Researcher: The surface our binder covers is on a glutaredoxin from Spirochaetota, one of a family of small redox enzymes. The patch is mostly loops, with some helix and strand at its edges. The binder is a nanobody, and both chains are numbered straight through from the first residue shown.

Target sequence: MWGKKTKQPQGSPLESIPFTTVEGHQATQPLTVFALSTCGFCRRAITFLNDSGVAYRYVYMDKLDKPSQDAVRAYVKQTFHTMLSYPFLCIGEDDYLTGFIRASWEKELGNG

Starting nanobody: QVQLVESGGGLVQAGGSLRLSCAASGRAFSPLTMAWFRQAPGKEREFVAAVNKDGNTNYADSVKGRFTISRDNAKNTVFLQMNSLKPEDTAVYYCAATFDDYGIINPEMYNYWGQGTQVTVSS

The two are predicted to dock like this:
Amino acid sequence: MWGKKTKQPQGSPLESIPFTTVEGHQATQPLTVFALSTCGFCRRAITFLNDSGVAYRYVYMDKLDKPSQDAVRAYVKQTFHTMLSYPFLCIGEDDYLTGFIRASWEKELGNG
Amino acid sequence: QVQLVESGGGLVQAGGSLRLSCAASGRAFSPLTMAWFRQAPGKEREFVAAVNKDGNTNYADSVKGRFTISRDNAKNTVFLQMNSLKPEDTAVYYCAATFDDYGIINPEMYNYWGQGTQVTVSS
């Protein structure tokens, strides 16, 4: 559409997801983490973000009902063109990281 | 990033054998849990076998005793030796990798995937 690019209604797919919000300094883009509560690298990623002091939100997928899990999987596929894998860090709707590799997460989030 | 490339798939008669290989490359390669998954037409991707950084293995019940996963850390390569093949083993076989050794049968625990190699077992 040449004259108008309306904001995507992307909030609607995740609107019912019970994210936990962690307060902190605003990153360049909003940060969202999809994780499993029993996943070791997910816990390391969340600890890293907490230690960084950045604001973000997260949810444990294993604590969601199936319709909510399916909504998140569809959102990840539609927005980032990839299959959900853990931990999954959304960087706005423009980019993502998956798997916790400390250096990669430091590099991607450390440039302001 | 880790890049994974499978090879060794093909057509084989029931009762035959194949050996699949998966070469891992990339600057972030460190001891990974490596696994094989497979996907038959119309079915979900299913776990076949995994080997962690310490050499511990896990197998799906349907392949125990017939398939052997192994790794060569010097060559950054994982193998799947498939013996006594059956028509129901026909699938695209995928190499996968993760840094975690929890939940290894769940494909969503794997962050890196190959393109897949076709294995066809004829009657």

What does the starting design touch?

Modeller: Mostly it uses CDR3. The binder's Phe99 packs on the target's Phe41 and Ile101, and its Asp100 sits against Phe41 and hydrogen-bonds to the backbone of Gly40 and Phe41. Glu108 forms a salt bridge with the target's Arg73 and also bonds to Tyr86, side chain and backbone alike. Asn111 hydrogen-bonds to Ser85, Thr98 and the backbone of Tyr86. From the framework, Trp113 packs on Met83. These structures are computed, and so are the verdicts on binding that follow; any of them may turn out mistaken.

Researcher: Start with isoleucine in place of Met109. This CDR3 methionine packs on the target's Cys39. Does the swap matter?

Modeller: It is expected to reduce affinity, so the starting design stays the incumbent. The model doesn't settle on a pose for Ile109, so its contacts can't be read. Both side chains are nonpolar, which suggests that shape matters here more than polarity.

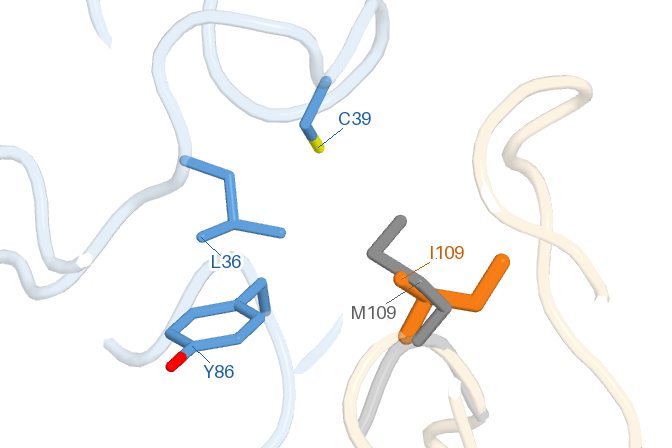
Isoleucine (orange) in place of Met109 (gray), near the target's Leu36, Cys39 and Tyr86 (blue). These views use one predicted model apiece and draw its polar contacts as dashes; the discussion ignores those that don't recur across predictions.

Researcher: Next, two CDR3 substitutions together: tryptophan in place of Tyr102, which packs on the target's Thr38, and valine in place of Asn111, with its hydrogen bonds to Ser85, Thr98 and the backbone of Tyr86.

Modeller: The pair is predicted to be very harmful, and the incumbent stands. Neither new residue has a reliable modelled position. Valine's side chain cannot hydrogen-bond, which is a plausible cause, but the tryptophan came with it and the two can't be separated.

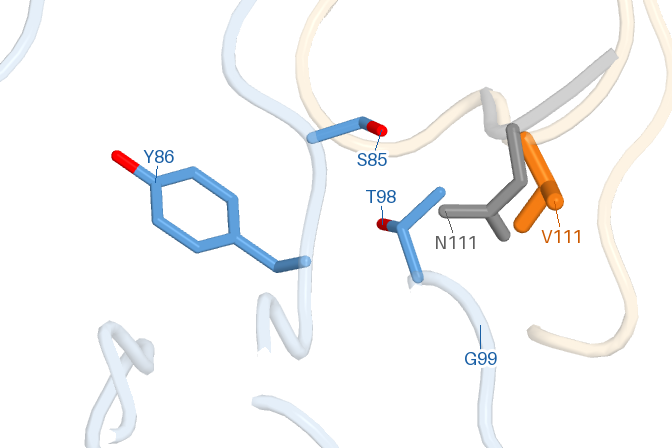
Valine in place of Asn111, laid onto the earlier design's pose, with the target's Ser85, Tyr86, Thr98 and Gly99.

Researcher: What about tyrosine in place of Arg27 in CDR1, plus leucine in place of Tyr110 in CDR3? Arg27 has no lasting contact with the target, and Tyr110 only grazes Ser85.

Modeller: This design outperforms the incumbent in silico and replaces it. Tyr27 now packs on the target's Ile101, while Leu110 still only brushes Ser85. Asp100 loses its hydrogen bond to the backbone of Gly40. An aromatic ring against a nonpolar isoleucine is a likely source of the gain, though leucine's share is unknown.

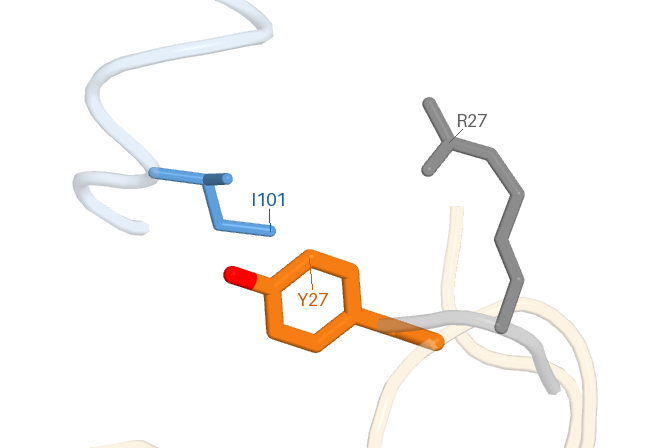
Tyrosine in place of Arg27, with the target's Ile101.

Researcher: On that new incumbent, try tryptophan in place of Tyr112. The tyrosine's side chain hydrogen-bonds to the backbone of the target's Thr98, so a bond is at stake.

Modeller: The substitution is expected to help, and it is carried forward. The hydrogen bond goes, but Trp112 packs on the target's Gly99 and Ile101, and the neighbouring Pro107 now reaches Met83. The larger nonpolar surface probably outweighs the lost bond.

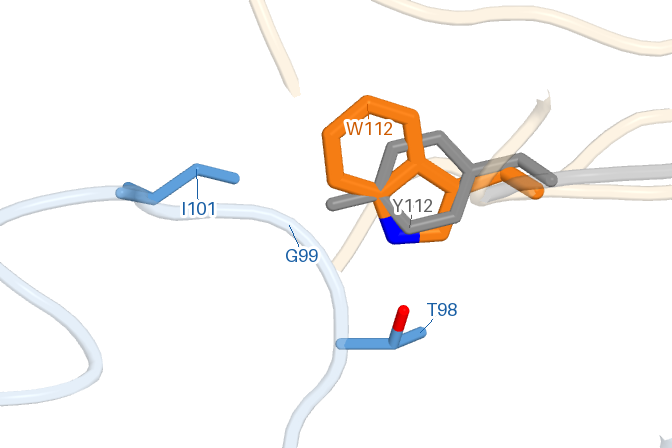
Tryptophan in place of Tyr112, with the target's Thr98, Gly99 and Ile101.

Researcher: Now leucine in place of Tyr102 and serine in place of Asn111. In this incumbent Tyr102 merely grazes Thr38, while Asn111 bonds to Thr98 and the backbone of Tyr86 and packs on Thr98 and Gly99.

Modeller: Together they are predicted to be harmless, with no clear gain, so the incumbent is kept. Leu102 has no steady contact. Ser111 keeps a side-chain bond to the backbone of Tyr86, and its own backbone bonds to Thr98, but the packing is gone. Elsewhere, Gln1 now packs on Leu97 and Met109 on Leu36. Serine is small but still polar, which may be why the swap is tolerated.

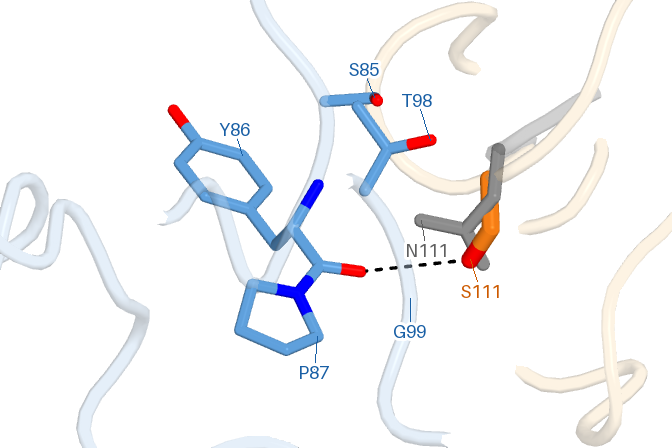
Serine in place of Asn111, with the target's Ser85, Tyr86, Pro87, Thr98 and Gly99.

Researcher: Consider leucine in place of Tyr27, which packs on Ile101, with aspartate in place of Glu108. That glutamate pairs with Arg73, bonds to Tyr86 and packs on Arg73, Leu84 and Tyr86. Aspartate keeps the charge.

Modeller: Even so, the design is expected to reduce affinity severely, and it is dropped. No dependable pose emerges for either residue. Aspartate is one carbon shorter, so it may not reach as glutamate does, but the change at Tyr27 clouds that reading.

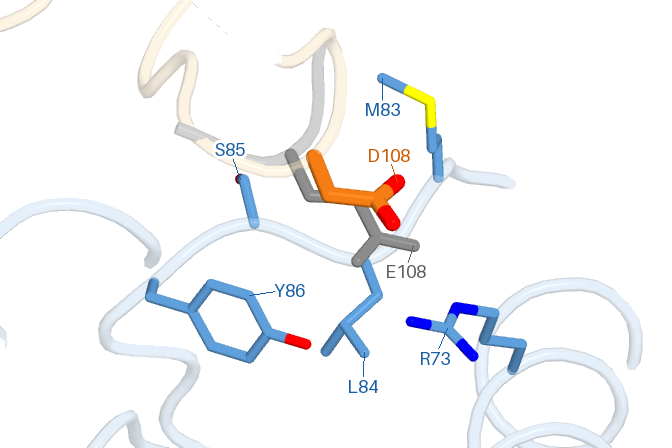
Aspartate in place of Glu108, laid onto the earlier design's pose, with the target's Arg73, Met83, Leu84, Ser85 and Tyr86.

Researcher: Then test position 27 alone, with glutamine in place of Tyr27, the residue that packs on Ile101.

Modeller: Glutamine underperforms in silico, and tyrosine stays. Gln27 just skims Ile101. A polar, non-aromatic side chain is probably a poorer partner for that nonpolar residue.

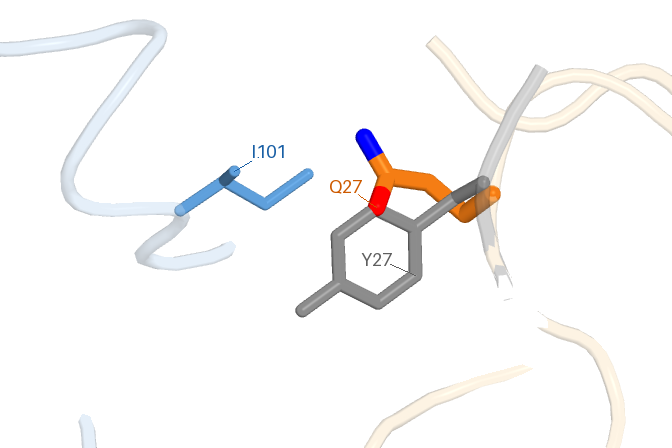
Glutamine in place of Tyr27, with the target's Ile101.

Researcher: And position 108 alone: leucine in place of Glu108, which holds the salt bridge to Arg73 and the bonds to Tyr86?

Modeller: That is predicted to be badly harmful, and the incumbent is unchanged. The model gives no trustworthy placement for Leu108. Leucine has no charge to offer Arg73, the likeliest reason for the drop.

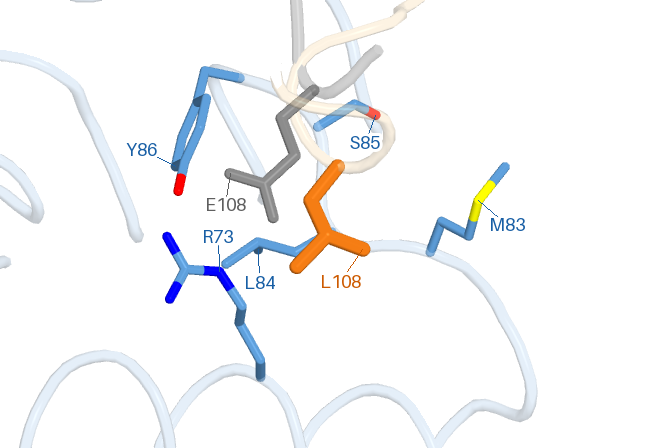
Leucine in place of Glu108, with the target's Arg73, Met83, Leu84, Ser85 and Tyr86.

Researcher: Would methionine in place of Glu108 do better? It is long and flexible, though it too gives up the charge that meets Arg73.

Modeller: It is expected to hurt, again by a wide margin, so glutamate remains. Met108 has no clear modelled pose either. Length without charge seems not to be enough beside an arginine.

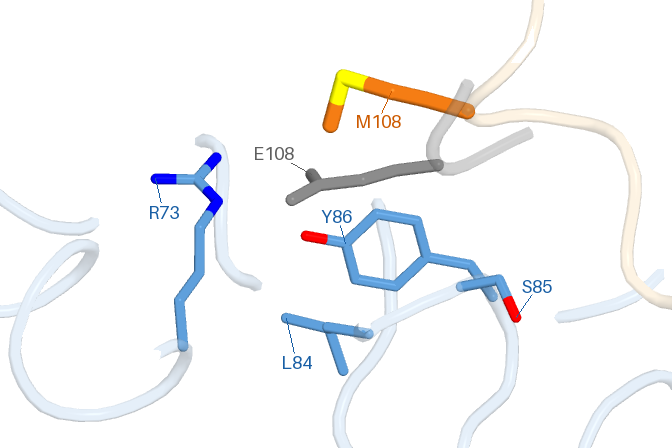
Methionine in place of Glu108, with the target's Arg73, Leu84, Ser85 and Tyr86.

Researcher: Next, alanine in place of Glu108 together with asparagine in place of Trp112. The first removes the partner of Arg73 and Tyr86; the second replaces the ring packed on Gly99 and Ile101.

Modeller: This design falls far behind the incumbent in silico and is set aside. Neither residue is placed with any certainty. Both changes shrink the side chain, so lost contact is a fair guess, but the damage can't be divided between them.

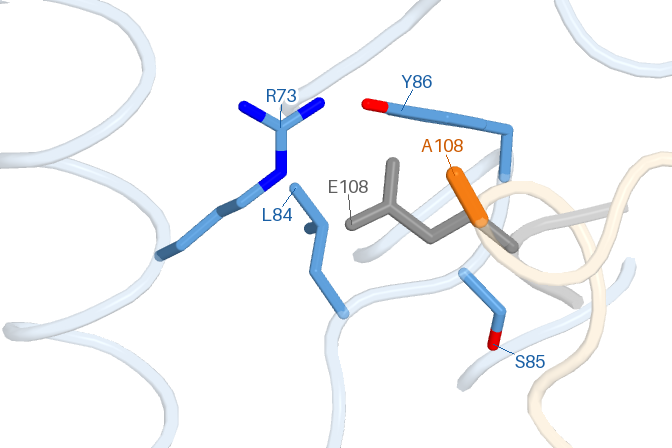
Alanine in place of Glu108, laid onto the earlier design's pose, with the target's Arg73, Leu84, Ser85 and Tyr86.

Researcher: Turn to tryptophan in place of Phe99, which packs on Phe41 and Ile101, along with threonine in place of Tyr102, which grazes Thr38.

Modeller: The pair is expected to reduce affinity greatly, and the incumbent holds. Yet Trp99 still packs on both target residues and adds a side-chain hydrogen bond to the backbone of Phe100. Thr102 has no steady contact. The contacts don't account for so large a drop.

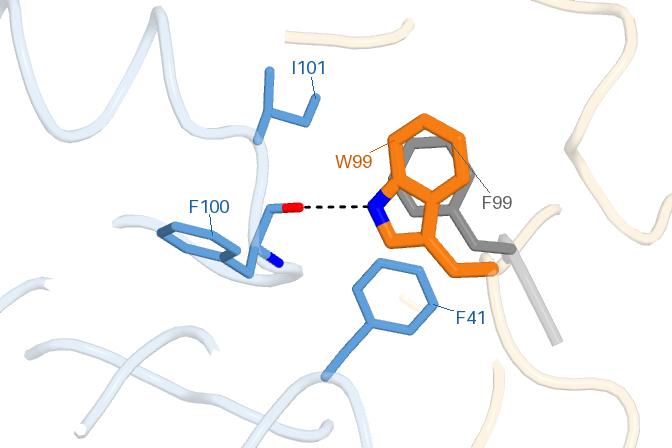
Tryptophan in place of Phe99, with the target's Phe41, Phe100 and Ile101.

Researcher: How about leucine in place of Tyr27, on Ile101, with isoleucine in place of Pro107, on Met83? Both stay nonpolar.

Modeller: The design is predicted to be harmful, though not drastically, and it is not adopted. Leu27 still packs on Ile101, Ile107 still packs on Met83, and Met109 picks up Cys39. Nothing in those contacts explains the loss.

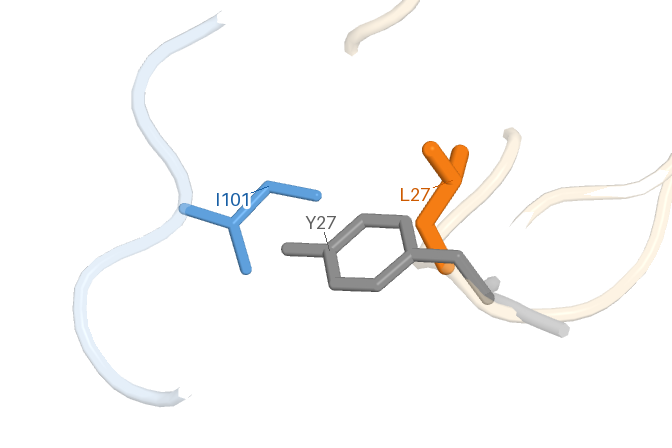
Leucine in place of Tyr27, with the target's Ile101.

Researcher: Glutamine in place of Glu108 is the closest match in size. It could still hydrogen-bond, but it carries no charge for Arg73.

Modeller: It is nonetheless expected to hurt severely, and glutamate is retained. Gln108 has no reliable pose. Since the two are so alike in size, the missing negative charge is the natural suspect.

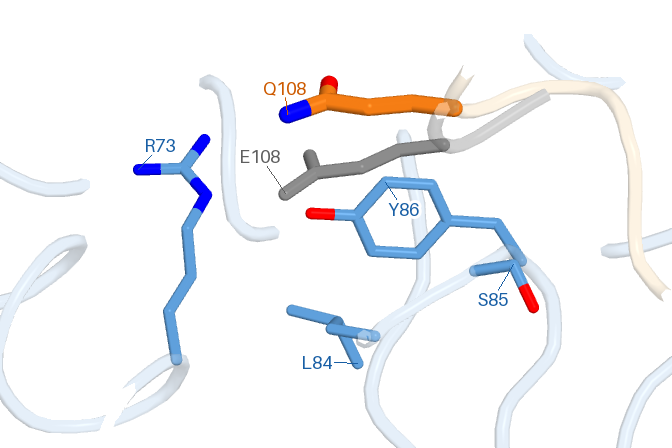
Glutamine in place of Glu108, with the target's Arg73, Leu84, Ser85 and Tyr86.

Researcher: Now tyrosine in place of Phe99, the residue on Phe41 and Ile101, and methionine in place of Tyr102, the one that skims Thr38.

Modeller: The two together underperform heavily in silico, so the incumbent continues. Neither can be positioned with confidence. Tyrosine brings a polar hydroxyl to a nonpolar contact, which may count against it, but methionine's part is unresolved.

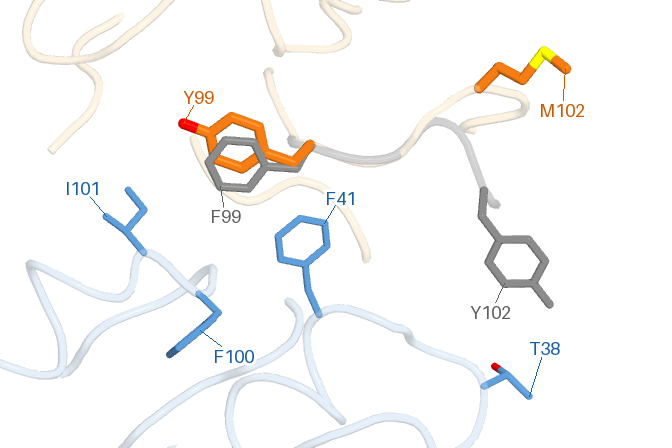
Tyrosine in place of Phe99 and methionine in place of Tyr102, laid onto the earlier design's pose, with the target's Thr38, Phe41, Phe100 and Ile101.

Researcher: Try charge instead: aspartate in place of Pro107, which packs on Met83, and lysine in place of Asn111, which bonds to Thr98 and the backbone of Tyr86.

Modeller: The pair is predicted to be strongly harmful and goes no further. The modelled positions of both are unclear. A charged group facing nonpolar Met83 is a plausible problem, though lysine may be as much to blame.

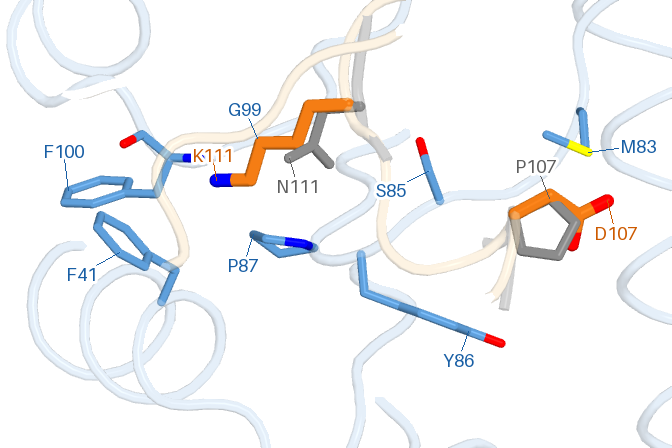
Lysine in place of Asn111 and aspartate in place of Pro107, laid onto the earlier design's pose, with the target's Phe41, Met83, Ser85, Tyr86, Pro87, Gly99 and Phe100.

Researcher: Back to 99 and 102: leucine in place of Phe99, which packs on Phe41 and Ile101, with arginine in place of Tyr102, which grazes Thr38.

Modeller: This design is expected to enhance affinity and becomes the incumbent. Leu99 keeps Phe41 but gives up Ile101, and Arg102 lightly touches Thr38 and Gly40. Those contacts don't show where the gain comes from, and the pair was not split.

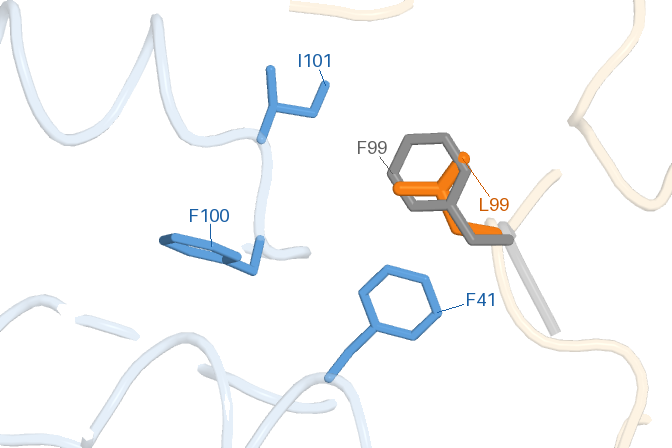
Leucine in place of Phe99, with the target's Phe41, Phe100 and Ile101.

Researcher: From there, serine in place of Arg102, with its light touch on Thr38 and Gly40, and isoleucine in place of Glu108, the partner of Arg73 and Tyr86?

Modeller: Together they are expected to hurt a great deal, and both are rejected. The model commits to no pose for either. Isoleucine cannot pair with Arg73's charge, a likely factor, but serine's effect is not isolated.

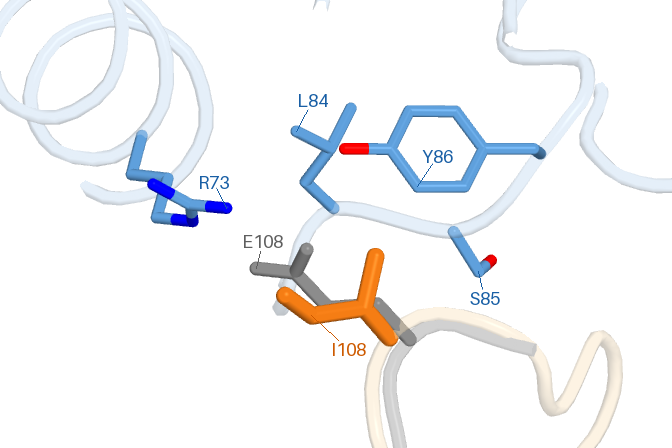
Isoleucine in place of Glu108, laid onto the earlier design's pose, with the target's Arg73, Leu84, Ser85 and Tyr86.

Researcher: And tryptophan in place of Asp100, which packs on Phe41?

Modeller: It underperforms the incumbent in silico, so aspartate stays. Trp100 packs on Cys39 instead of Phe41, and Glu108 loses its contact with Leu84. The much larger side chain may disturb its surroundings.

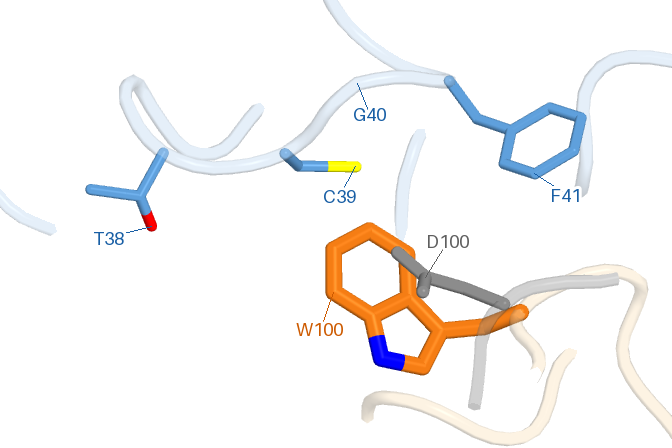
Tryptophan in place of Asp100, with the target's Thr38, Cys39, Gly40 and Phe41.

Researcher: Which design comes out on top overall?

Modeller: The one with Tyr27, Leu99, Arg102, Leu110 and Trp112. It outperforms the starting design by a wide margin in silico, and its modelled interface is confident.

Final design: QVQLVESGGGLVQAGGSLRLSCAASGYAFSPLTMAWFRQAPGKEREFVAAVNKDGNTNYADSVKGRFTISRDNAKNTVFLQMNSLKPEDTAVYYCAATLDDRGIINPEMLNWWGQGTQVTVSS

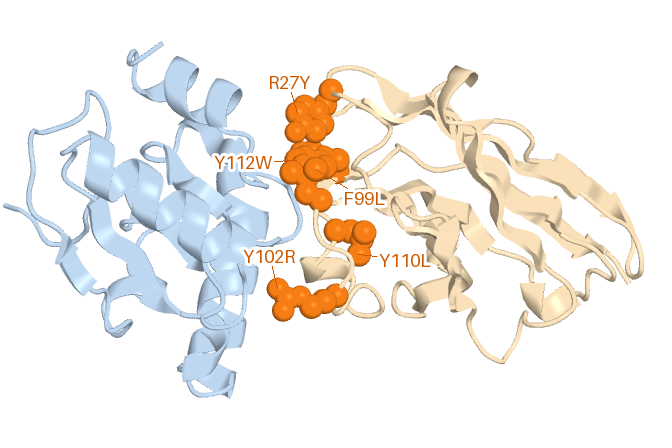
The whole final complex, target pale blue and binder pale orange, with the side chains that differ from the start as orange spheres.

Researcher: So what does this target want from a binder?

Modeller: Above all, the predictions favor glutamate at 108, facing the target's Arg73 and Tyr86. Leucine, methionine and glutamine each fail badly there on their own, and every pair that alters it does too, so avoid losing the charge; the case against the shorter aspartate is less certain. At 112 they favor a broad aromatic: tryptophan on Gly99 and Ile101 beats tyrosine. At 27, tyrosine suits Ile101 better than glutamine does, and both pairs containing leucine also lose ground.

Position 111 seems to need a small or medium polar side chain near Tyr86 and Thr98. Asparagine works and serine is tolerated, while valine and lysine appear only in failing pairs. Around Phe41, keep aspartate at 100 rather than tryptophan. Leucine at 99 does well alongside Arg102, whereas tryptophan and tyrosine there fail in company with other changes, so neither residue's role is settled. Proline at 107 and Trp113 offer nonpolar contact to Met83; a charge at 107 looks risky but is untested alone. Methionine at 109 is preferred to isoleucine, even though its contacts shift from design to design.